User: The target is the RCK N-terminal domain of YjbQ, a putative Na(+)/H(+) antiporter from Bacillus subtilis.

Target sequence: KKTITFIGANQMTLPVTLELPEEEYDVRVVHVYQENAEEKLSESVFAVETISDYEHETLESLGIFETDILVVATGNEDMNADIALLAKDKGTERVIASVGSPEHEAALKEQGISIFSIL

Starting antibody Fv, with VH and VL each numbered sequentially: VH: EVQLVQSGAEVKKPGESLKISCKGSGYDFLSYRIAWVRQMPGKGLEWMGMIYPLSLIARYSPSFQGQVTISADKSITTAYLQWSSLKASDTAMYYCARILDFYSNGLDYWGQGTLVTVSS VL: DIVMTQTPLSSPVTLGQPASISCRSSQSLLDDYGYNQLSWLQQRPGQPPRLLIYKASTRASGVPDRFSGSGAGTDFTLKISRVEAEDVGVYYCMQDVQEPNTFGGGTKVEIK

Predicted complex (target, then binder):
Amino acid sequence: KKTITFIGANQMTLPVTLELPEEEYDVRVVHVYQENAEEKLSESVFAVETISDYEHETLESLGIFETDILVVATGNEDMNADIALLAKDKGTERVIASVGSPEHEAALKEQGISIFSIL
Amino acid sequence: EVQLVQSGAEVKKPGESLKISCKGSGYDFLSYRIAWVRQMPGKGLEWMGMIYPLSLIARYSPSFQGQVTISADKSITTAYLQWSSLKASDTAMYYCARILDFYSNGLDYWGQGTLVTVSS
Amino acid sequence: DIVMTQTPLSSPVTLGQPASISCRSSQSLLDDYGYNQLSWLQQRPGQPPRLLIYKASTRASGVPDRFSGSGAGTDFTLKISRVEAEDVGVYYCMQDVQEPNTFGGGTKVEIK
């Protein structure tokens, strides 16, 4: 099985988790608590892990970057780009990030990071 | 211990270029943004901009956009503030400061400052 | 840009007495996580600024408990319960909810 980790539980990531074949993927979803996010968390098939923050030390301590595929979609594109670049620096093979600005897209594509273009 | 050590004071003439530095140590340089803050003589503090050390993307206050360049070299854990052509009005103390985290954005550690004097 | 207005501009205080500094913002500083993104900095004469308070009321590491921050939305207060000689300097509020980050004009605390 391939491991896939989602950073952010929201309208873009949760539907994708429901479509992943359970026999092919081990899915982990992490999310920082927000008032509005609790309603969306109740709709998930997979257990969503609520974490304290998306700071580098927190993500490293939780083994977030030790995954075959990492999807970064926190809702803040500056944060998404930063986490995605850290993941590549830490050796994550496949990284996908939600960014919209050309500046972020260029920085990420230079490092082989795929863009989650629906956002 | 977290330290930000800035390059020494500069005395320059109008029209000259200048690049001042801010070396971080005692922490994971890639995990924190660095801000630059100006303090003109006898005046308050002005946020100039900041840089993400991983992406090297810099953001600027509109007042400083096009006036300075903020950059970094992550291999030596150093951020830079640079002018291509100094003006007498650039005379000020310049501080670098570490941005606490994405959720707080407080400036938790400060460099000692670099005094830049620009005069004929 | 968010305008930050500090009052008073100068606060002469008798040693051992309290001081109170106000900071008002032109827009709410409340972020999506429920935090008020307001910091207080202290600049002693001849020194770089030092972080005292962040997120309106959280004391930074190593800051004495005589310093406290309060407030929400657009109105914030820094209090020094008993002013000591080393508290002389200029105090700034700063918002960090949006770019560009902006500072208040400063409040000079001095011993009378």

All structures and effects here come from comparing computed models of the interface, with nothing measured.

Does VH F102S improve binding, or is it a liability?

Expert: It's a severe predicted liability. In CDR-H3, VH Phe102 rests against target Met79 and Asp82 and makes a backbone hydrogen bond to Glu55. With serine, the antibody has no reliable placement, which suggests that this helical patch needs a larger side chain.

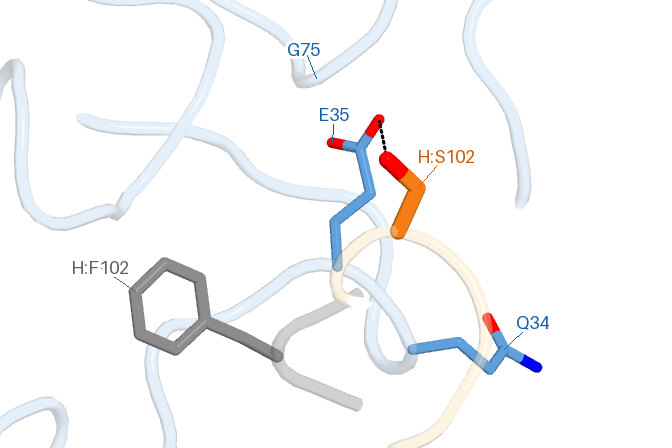
VH F102S is shown with the old binder laid onto the new pose, the old side chain gray, the new one orange, and target Gln34, Glu35 and Gly75 blue. Throughout, dashed lines are the polar contacts of just the one model drawn; only those that persist from model to model count as bonds in the text.

User: Give me a call on VH F102R/Y103L with VL D32E/Y35N: keep, cut, or indifferent?

Expert: Keep; predicted binding improves, and this becomes the working design. VH Arg102 retains the contacts with target Met79 and Glu55, reaches Ile83 and forms a salt bridge with Asp82. It also takes over the hydrogen bond to the target's Tyr54 backbone from VH Tyr103. That tyrosine lies against target Asp53 and Glu55, whereas its leucine replacement settles among Val32, Asp53, Tyr54 and Met79.

In CDR-L1, VL Glu32 gains contact with target Gln34 and a backbone hydrogen bond with Glu35, while VL position 35 stays uninvolved. Arginine plausibly suits a patch that is both acidic and greasy, but this step cannot divide the credit.

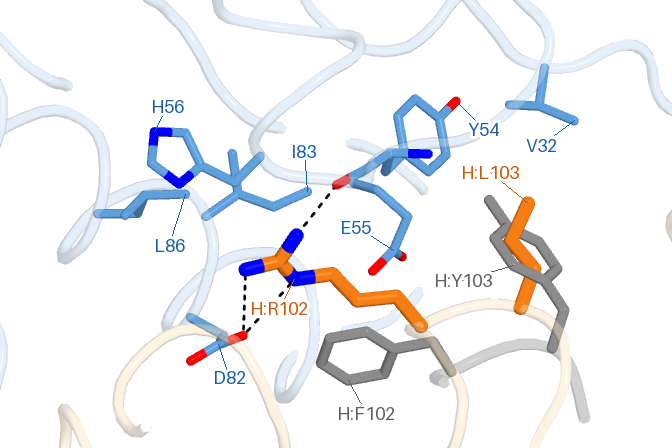
VH F102R/Y103L is shown with target Val32, Tyr54, Glu55, Asp82 and Ile83.

User: Should VH S55V be considered a gain-of-binding variant?

Expert: No, it is predicted to lose binding heavily. VH Ser55 in CDR-H2 only grazes target Leu85 and Ala107, yet valine leaves the docking uncertain. Such light contacts don't explain the loss, though the loop may need a small or polar residue here.

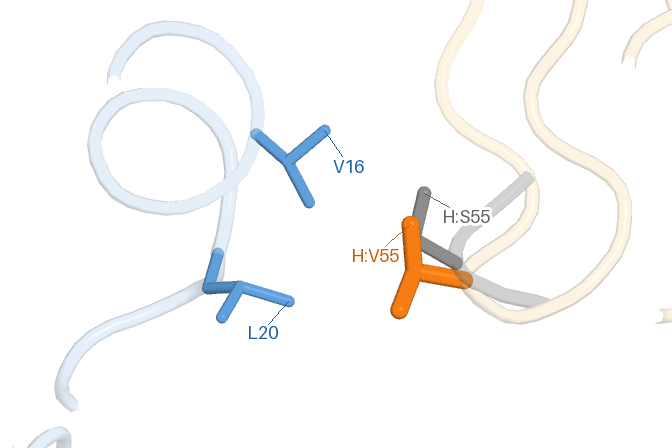
VH S55V is shown with target Val16 and Leu20, the old binder overlaid on the new pose.

User: True or false: compared with the working design, VH L100R changes binding very little.

Expert: False, though narrowly; predicted binding improves slightly, and the mutation is carried forward. Both residues at this CDR-H3 position merely brush target Glu55, and VH Leu103 loses its contact with target Tyr54. A positive charge near an acidic surface may help, but no new salt bridge appears.

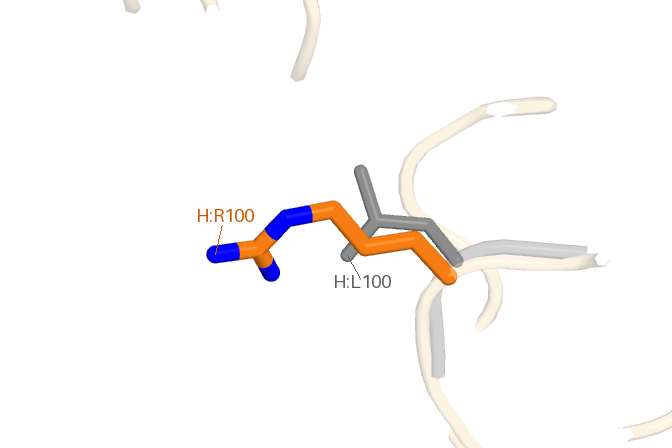
VH L100R is shown with no target residue close enough to draw.

User: Assess whether VH R102Y is likely to gain or lose affinity.

Expert: It is predicted to lose a great deal. Tyrosine lies against target Asp78 and Met79 and hydrogen-bonds to their backbone, but gives up the Asp82 salt bridge and the contacts with Tyr54, Glu55 and Ile83. A neutral ring apparently cannot span the site as arginine does.

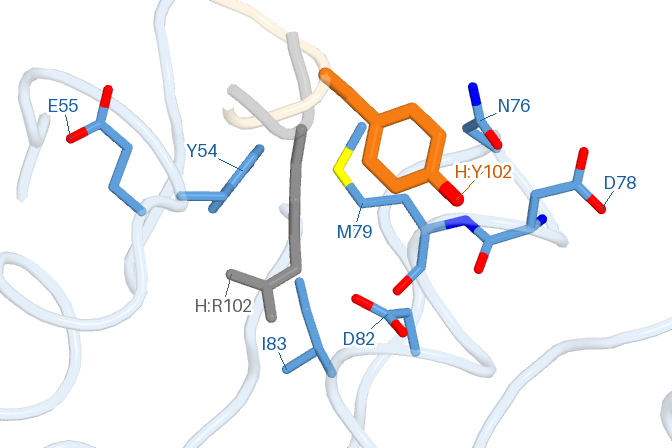
VH R102Y is shown with target Tyr54, Glu55, Asp78, Met79, Asp82 and Ile83.

User: Does VH I99V/S104T/G106A with VL Q37H improve binding, or is it a liability?

Expert: It's a predicted liability. None of these CDR-H3 and CDR-L1 positions consistently touches the target, before or after. Elsewhere, VH Arg102 gains a salt bridge to target Glu55 but stops packing against Tyr54, and VH Tyr52 leaves target Asp78. The effect looks indirect and cannot be assigned to one mutation.

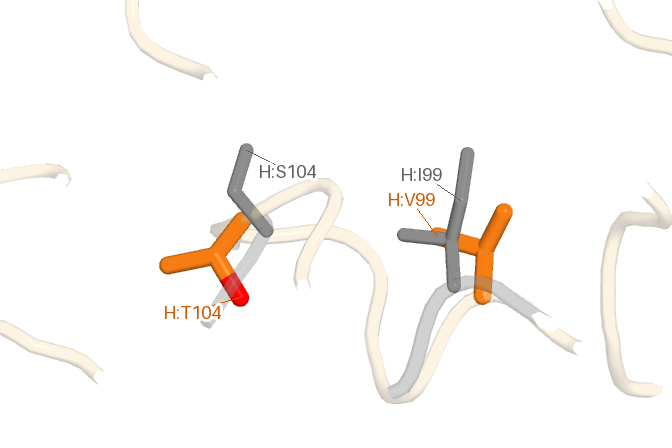
VH I99V/S104T is shown with no target residue within drawing range.

User: What's the call on VH Y32H/S104T/G106A with VL V97L: keep, cut, or indifferent?

Expert: Indifferent; modelled binding is flat, so the working design stands. In CDR-H1, histidine loses the faint touch of VH Tyr32 on target Glu55, and the other mutated positions, including the one in CDR-L3, make no lasting contact. VH Arg59 gains a hydrogen bond to target His104 and VH Leu103 regains target Tyr54, without net benefit.

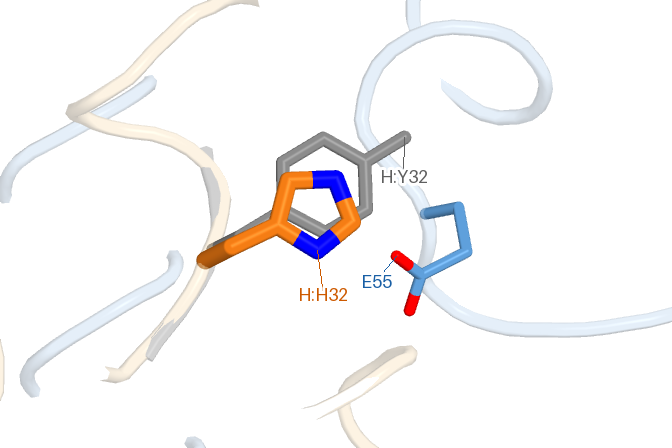
VH Y32H is shown with target Glu55.

User: Should VH D101Y count as a gain-of-binding variant?

Expert: No, predicted binding falls sharply. VH Asp101 in CDR-H3 sits against target Glu55, so removing its like charge looks attractive, yet tyrosine yields no dependable complex. The contacts don't explain this. Aspartate may support the loop's shape, or the ring may be too large.

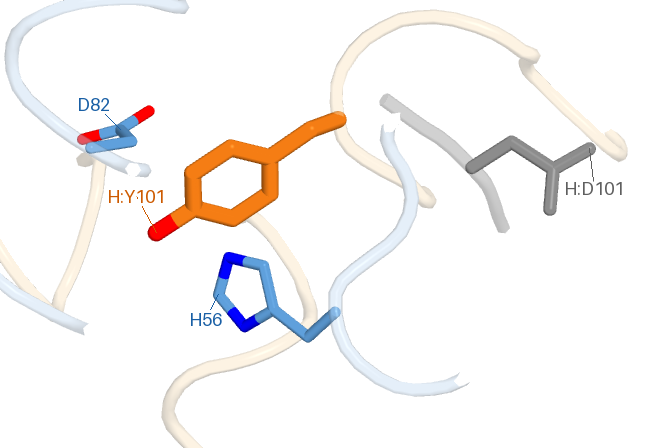
VH D101Y is shown with target His56 and Asp82, the old binder overlaid on the new pose.

User: True or false: VH R102L changes the working design's binding very little.

Expert: False; modelled binding deteriorates greatly. Leucine still touches target Met79 and keeps the backbone hydrogen bond to Glu55, but loses Tyr54, Ile83 and the Asp82 salt bridge. Hydrophobic contact seems to supply only part of what this site needs.

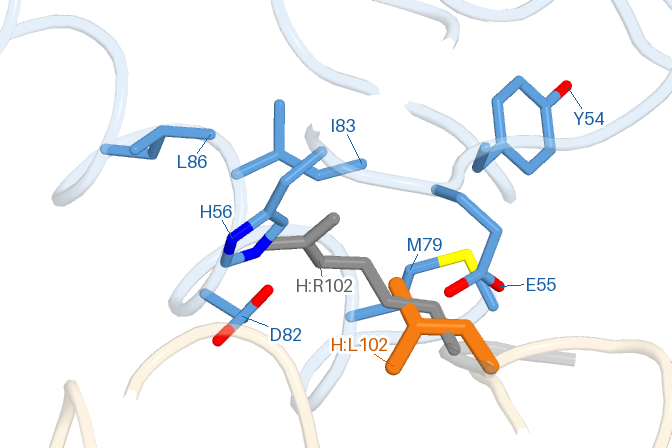
VH R102L is shown with target Tyr54, Glu55, Met79, Asp82 and Ile83.

User: Is VH I57R likely to gain or lose affinity?

Expert: It is expected to lose affinity by a wide margin. VH Ile57 in CDR-H2 leans on target Glu103 and His104. Arginine could in principle pair with that glutamate, but no convincing arrangement emerges. The spot may require a compact, nonpolar side chain.

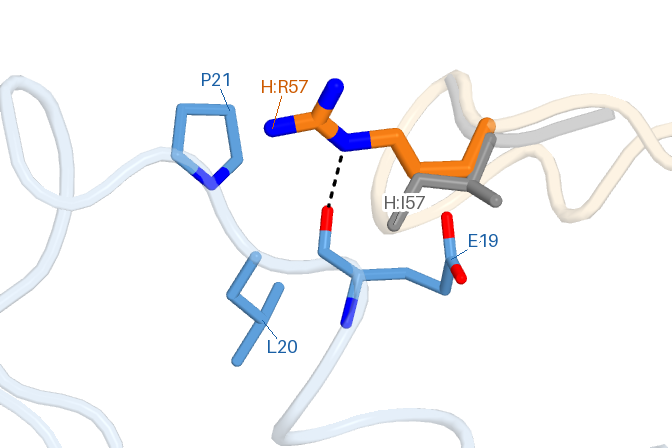
VH I57R is shown with target Glu19, Leu20 and Pro21, the old binder overlaid on the new pose.

User: Does VH R102K improve binding, or is it a liability?

Expert: It's a major predicted liability. Lysine forms salt bridges with target Asp82 and Glu55 and still lies against Tyr54 and Met79. However, it misses target Ile83 and the hydrogen bond to the Tyr54 backbone. Charge alone appears insufficient, and arginine's longer reach and broad, hydrogen-bonding guanidinium group probably matter.

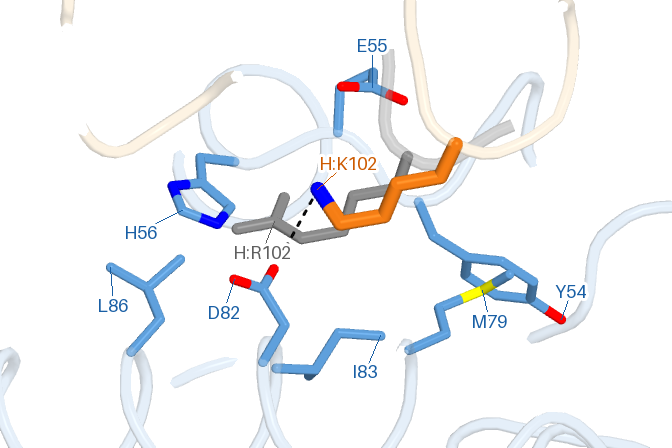
VH R102K is shown with target Tyr54, Glu55, Met79, Asp82 and Ile83.

User: Keep, cut, or indifferent on VH I99V/S104T/G106A with VL V97L?

Expert: Cut; computed binding worsens. The mutated positions have no stable hold on the target in either form. Around them, VH Tyr32 gains a hydrogen bond to target Glu57, but those from VH Asp28 to target His56 and from the VH Arg102 backbone to target Glu55 disappear. VH Tyr52 also leaves target Asp78. A shift in the loops could be responsible.

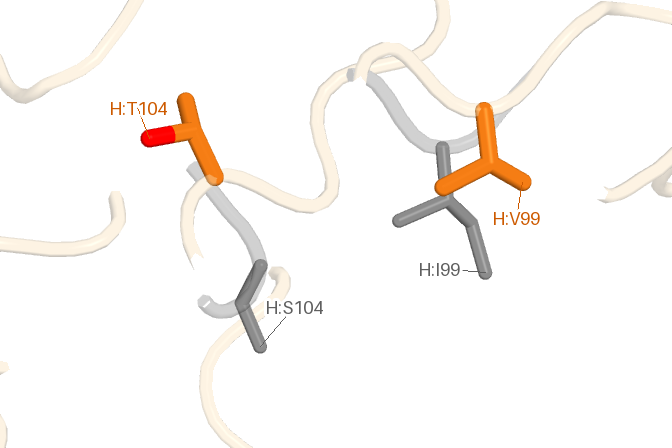
VH I99V/S104T is shown without target residues, none being near enough.

User: Should VH Y32H/I99V/S104T/G106A be considered a gain-of-binding variant?

Expert: Yes, it gains slightly in predicted binding and becomes the working design. VH His32 skims target Glu55 as tyrosine does, and the other mutated residues still make no regular contact. VH Arg102 adds a salt bridge to target Glu55, and VH Leu103 returns to target Tyr54.

The benefit seems indirect and dependent on the combination, since VH S104T/G106A also appears in neutral and worse variants. Those containing VH Y32H fare better, but no step isolates it.

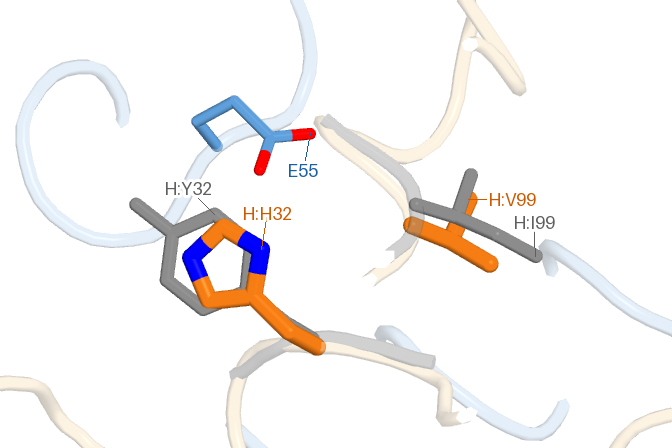
VH Y32H/I99V is shown with target Glu55.

User: True or false: VH R100L/R102F/T104S with VL E32D changes binding very little.

Expert: False; predicted binding deteriorates badly with these starting residues restored. VH Phe102 lies against target Asp78, Met79 and Asp82, but lacks arginine's salt bridges and its hold on Tyr54 and Ile83. The shorter VL Asp32 hardly reaches target Gln34 and loses the backbone bond with Glu35. Contacts at VH positions 100 and 104 are unchanged, while VH Asp28 loses its bonds to target His56 and Lys90.

The single mutations at VH position 102 make the loss of that arginine a likely contributor, although the other reversions may share the blame.

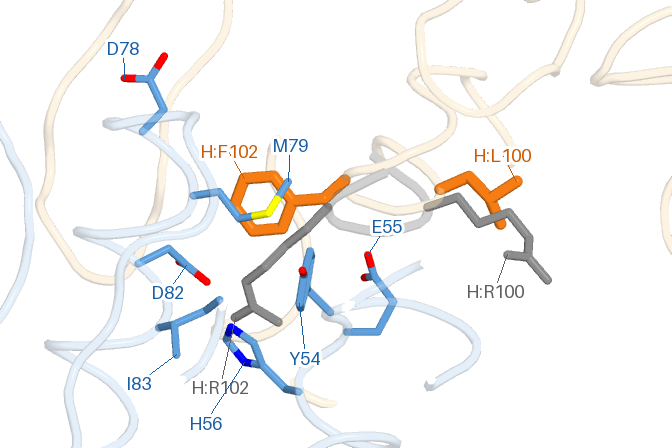
VH R100L/R102F is shown with target Tyr54, Glu55, Asp78, Met79, Asp82 and Ile83.

User: Assess whether VH R59Y is likely to gain or lose affinity.

Expert: Likely neither; predicted affinity holds, and the working design keeps arginine. In CDR-H2, VH Arg59 forms a salt bridge with target Asp78. Tyrosine instead rests against that aspartate and hydrogen-bonds to it and to target His104, which appears to be an even trade.

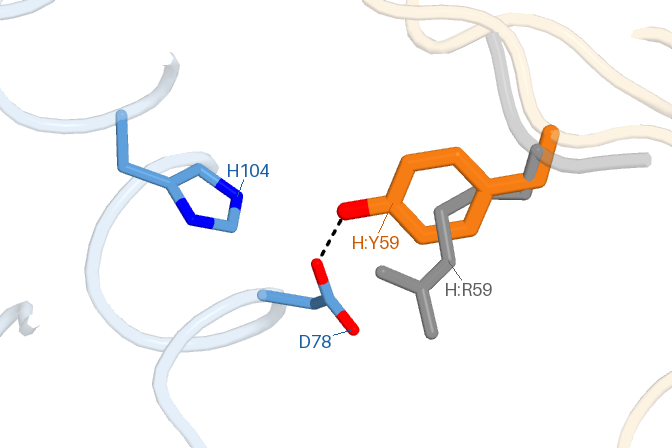
VH R59Y is shown with target Asp78 and His104.

User: Does VH I57Y improve binding, or is it a liability?

Expert: It's a large liability in the predictions. The fit of VH Ile57 against target Glu103 and His104 gives way to a complex too uncertain to interpret. Arginine fares similarly, so limited room is a plausible explanation for both.

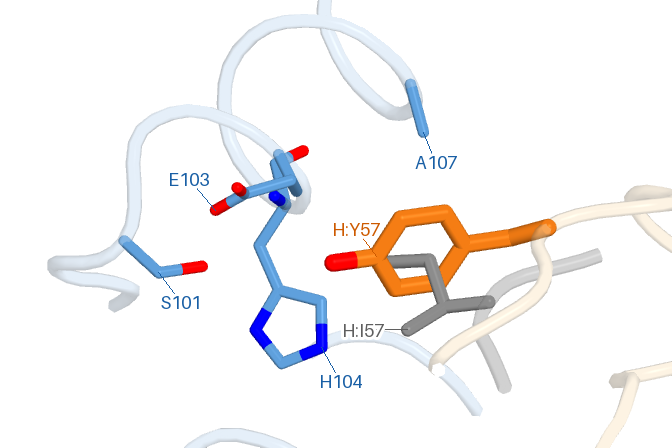
VH I57Y is shown with target Ser101, Glu103, His104 and Ala107.

User: Which design comes out best overall?

Expert: The best carries VH Y32H/I99V/L100R/F102R/Y103L/S104T/G106A and VL D32E/Y35N. It is predicted to bind far better than the start, and its interface is modelled with confidence.

Its sequence is: VH: EVQLVQSGAEVKKPGESLKISCKGSGYDFLSHRIAWVRQMPGKGLEWMGMIYPLSLIARYSPSFQGQVTISADKSITTAYLQWSSLKASDTAMYYCARVRDRLTNALDYWGQGTLVTVSS VL: DIVMTQTPLSSPVTLGQPASISCRSSQSLLDEYGNNQLSWLQQRPGQPPRLLIYKASTRASGVPDRFSGSGAGTDFTLKISRVEAEDVGVYYCMQDVQEPNTFGGGTKVEIK

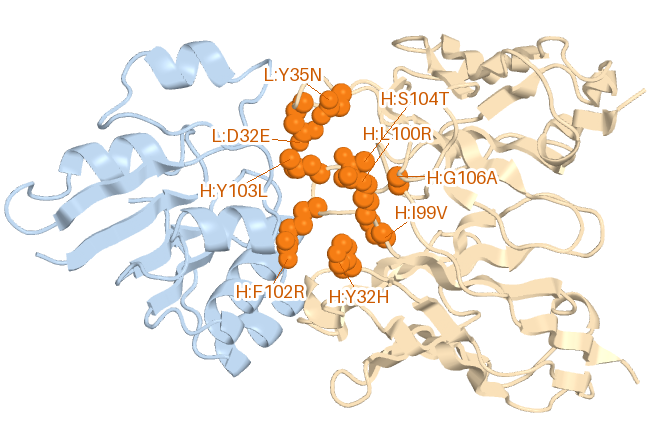
The whole final complex is shown with the target pale blue, the binder pale orange, and side chains that differ from the start as orange spheres.

User: What does this target want from a binder?

Expert: Above all, the predictions favor arginine at VH position 102, where it pairs with target Asp82 and Glu55, hydrogen-bonds to the Tyr54 backbone and lies along Met79 and Ile83. Beside it, VH Leu103 offers a nonpolar surface to target Val32, Tyr54 and Met79, while VL Glu32 and Tyr33 meet the target loop around Gln34. Those neighbors are not tested individually.

In CDR-H2, the predictions favor compact VH Ile57 against target Glu103 and His104, small VH Ser55, and a hydrogen-bond donor, arginine or tyrosine, at VH position 59 facing target Asp78. VH Tyr52 and Leu54 cover the target helix from Asp78 to Leu86, and VH Asp28 in CDR-H1 engages target His56 and Lys90, though these are never varied.

The predictions argue against replacing VH Arg102, even with lysine, and against large residues at VH position 57, valine at 55 or tyrosine at 101. They favor judging mutations away from the contact surface as whole combinations, because similar sets can help slightly, do nothing or hurt.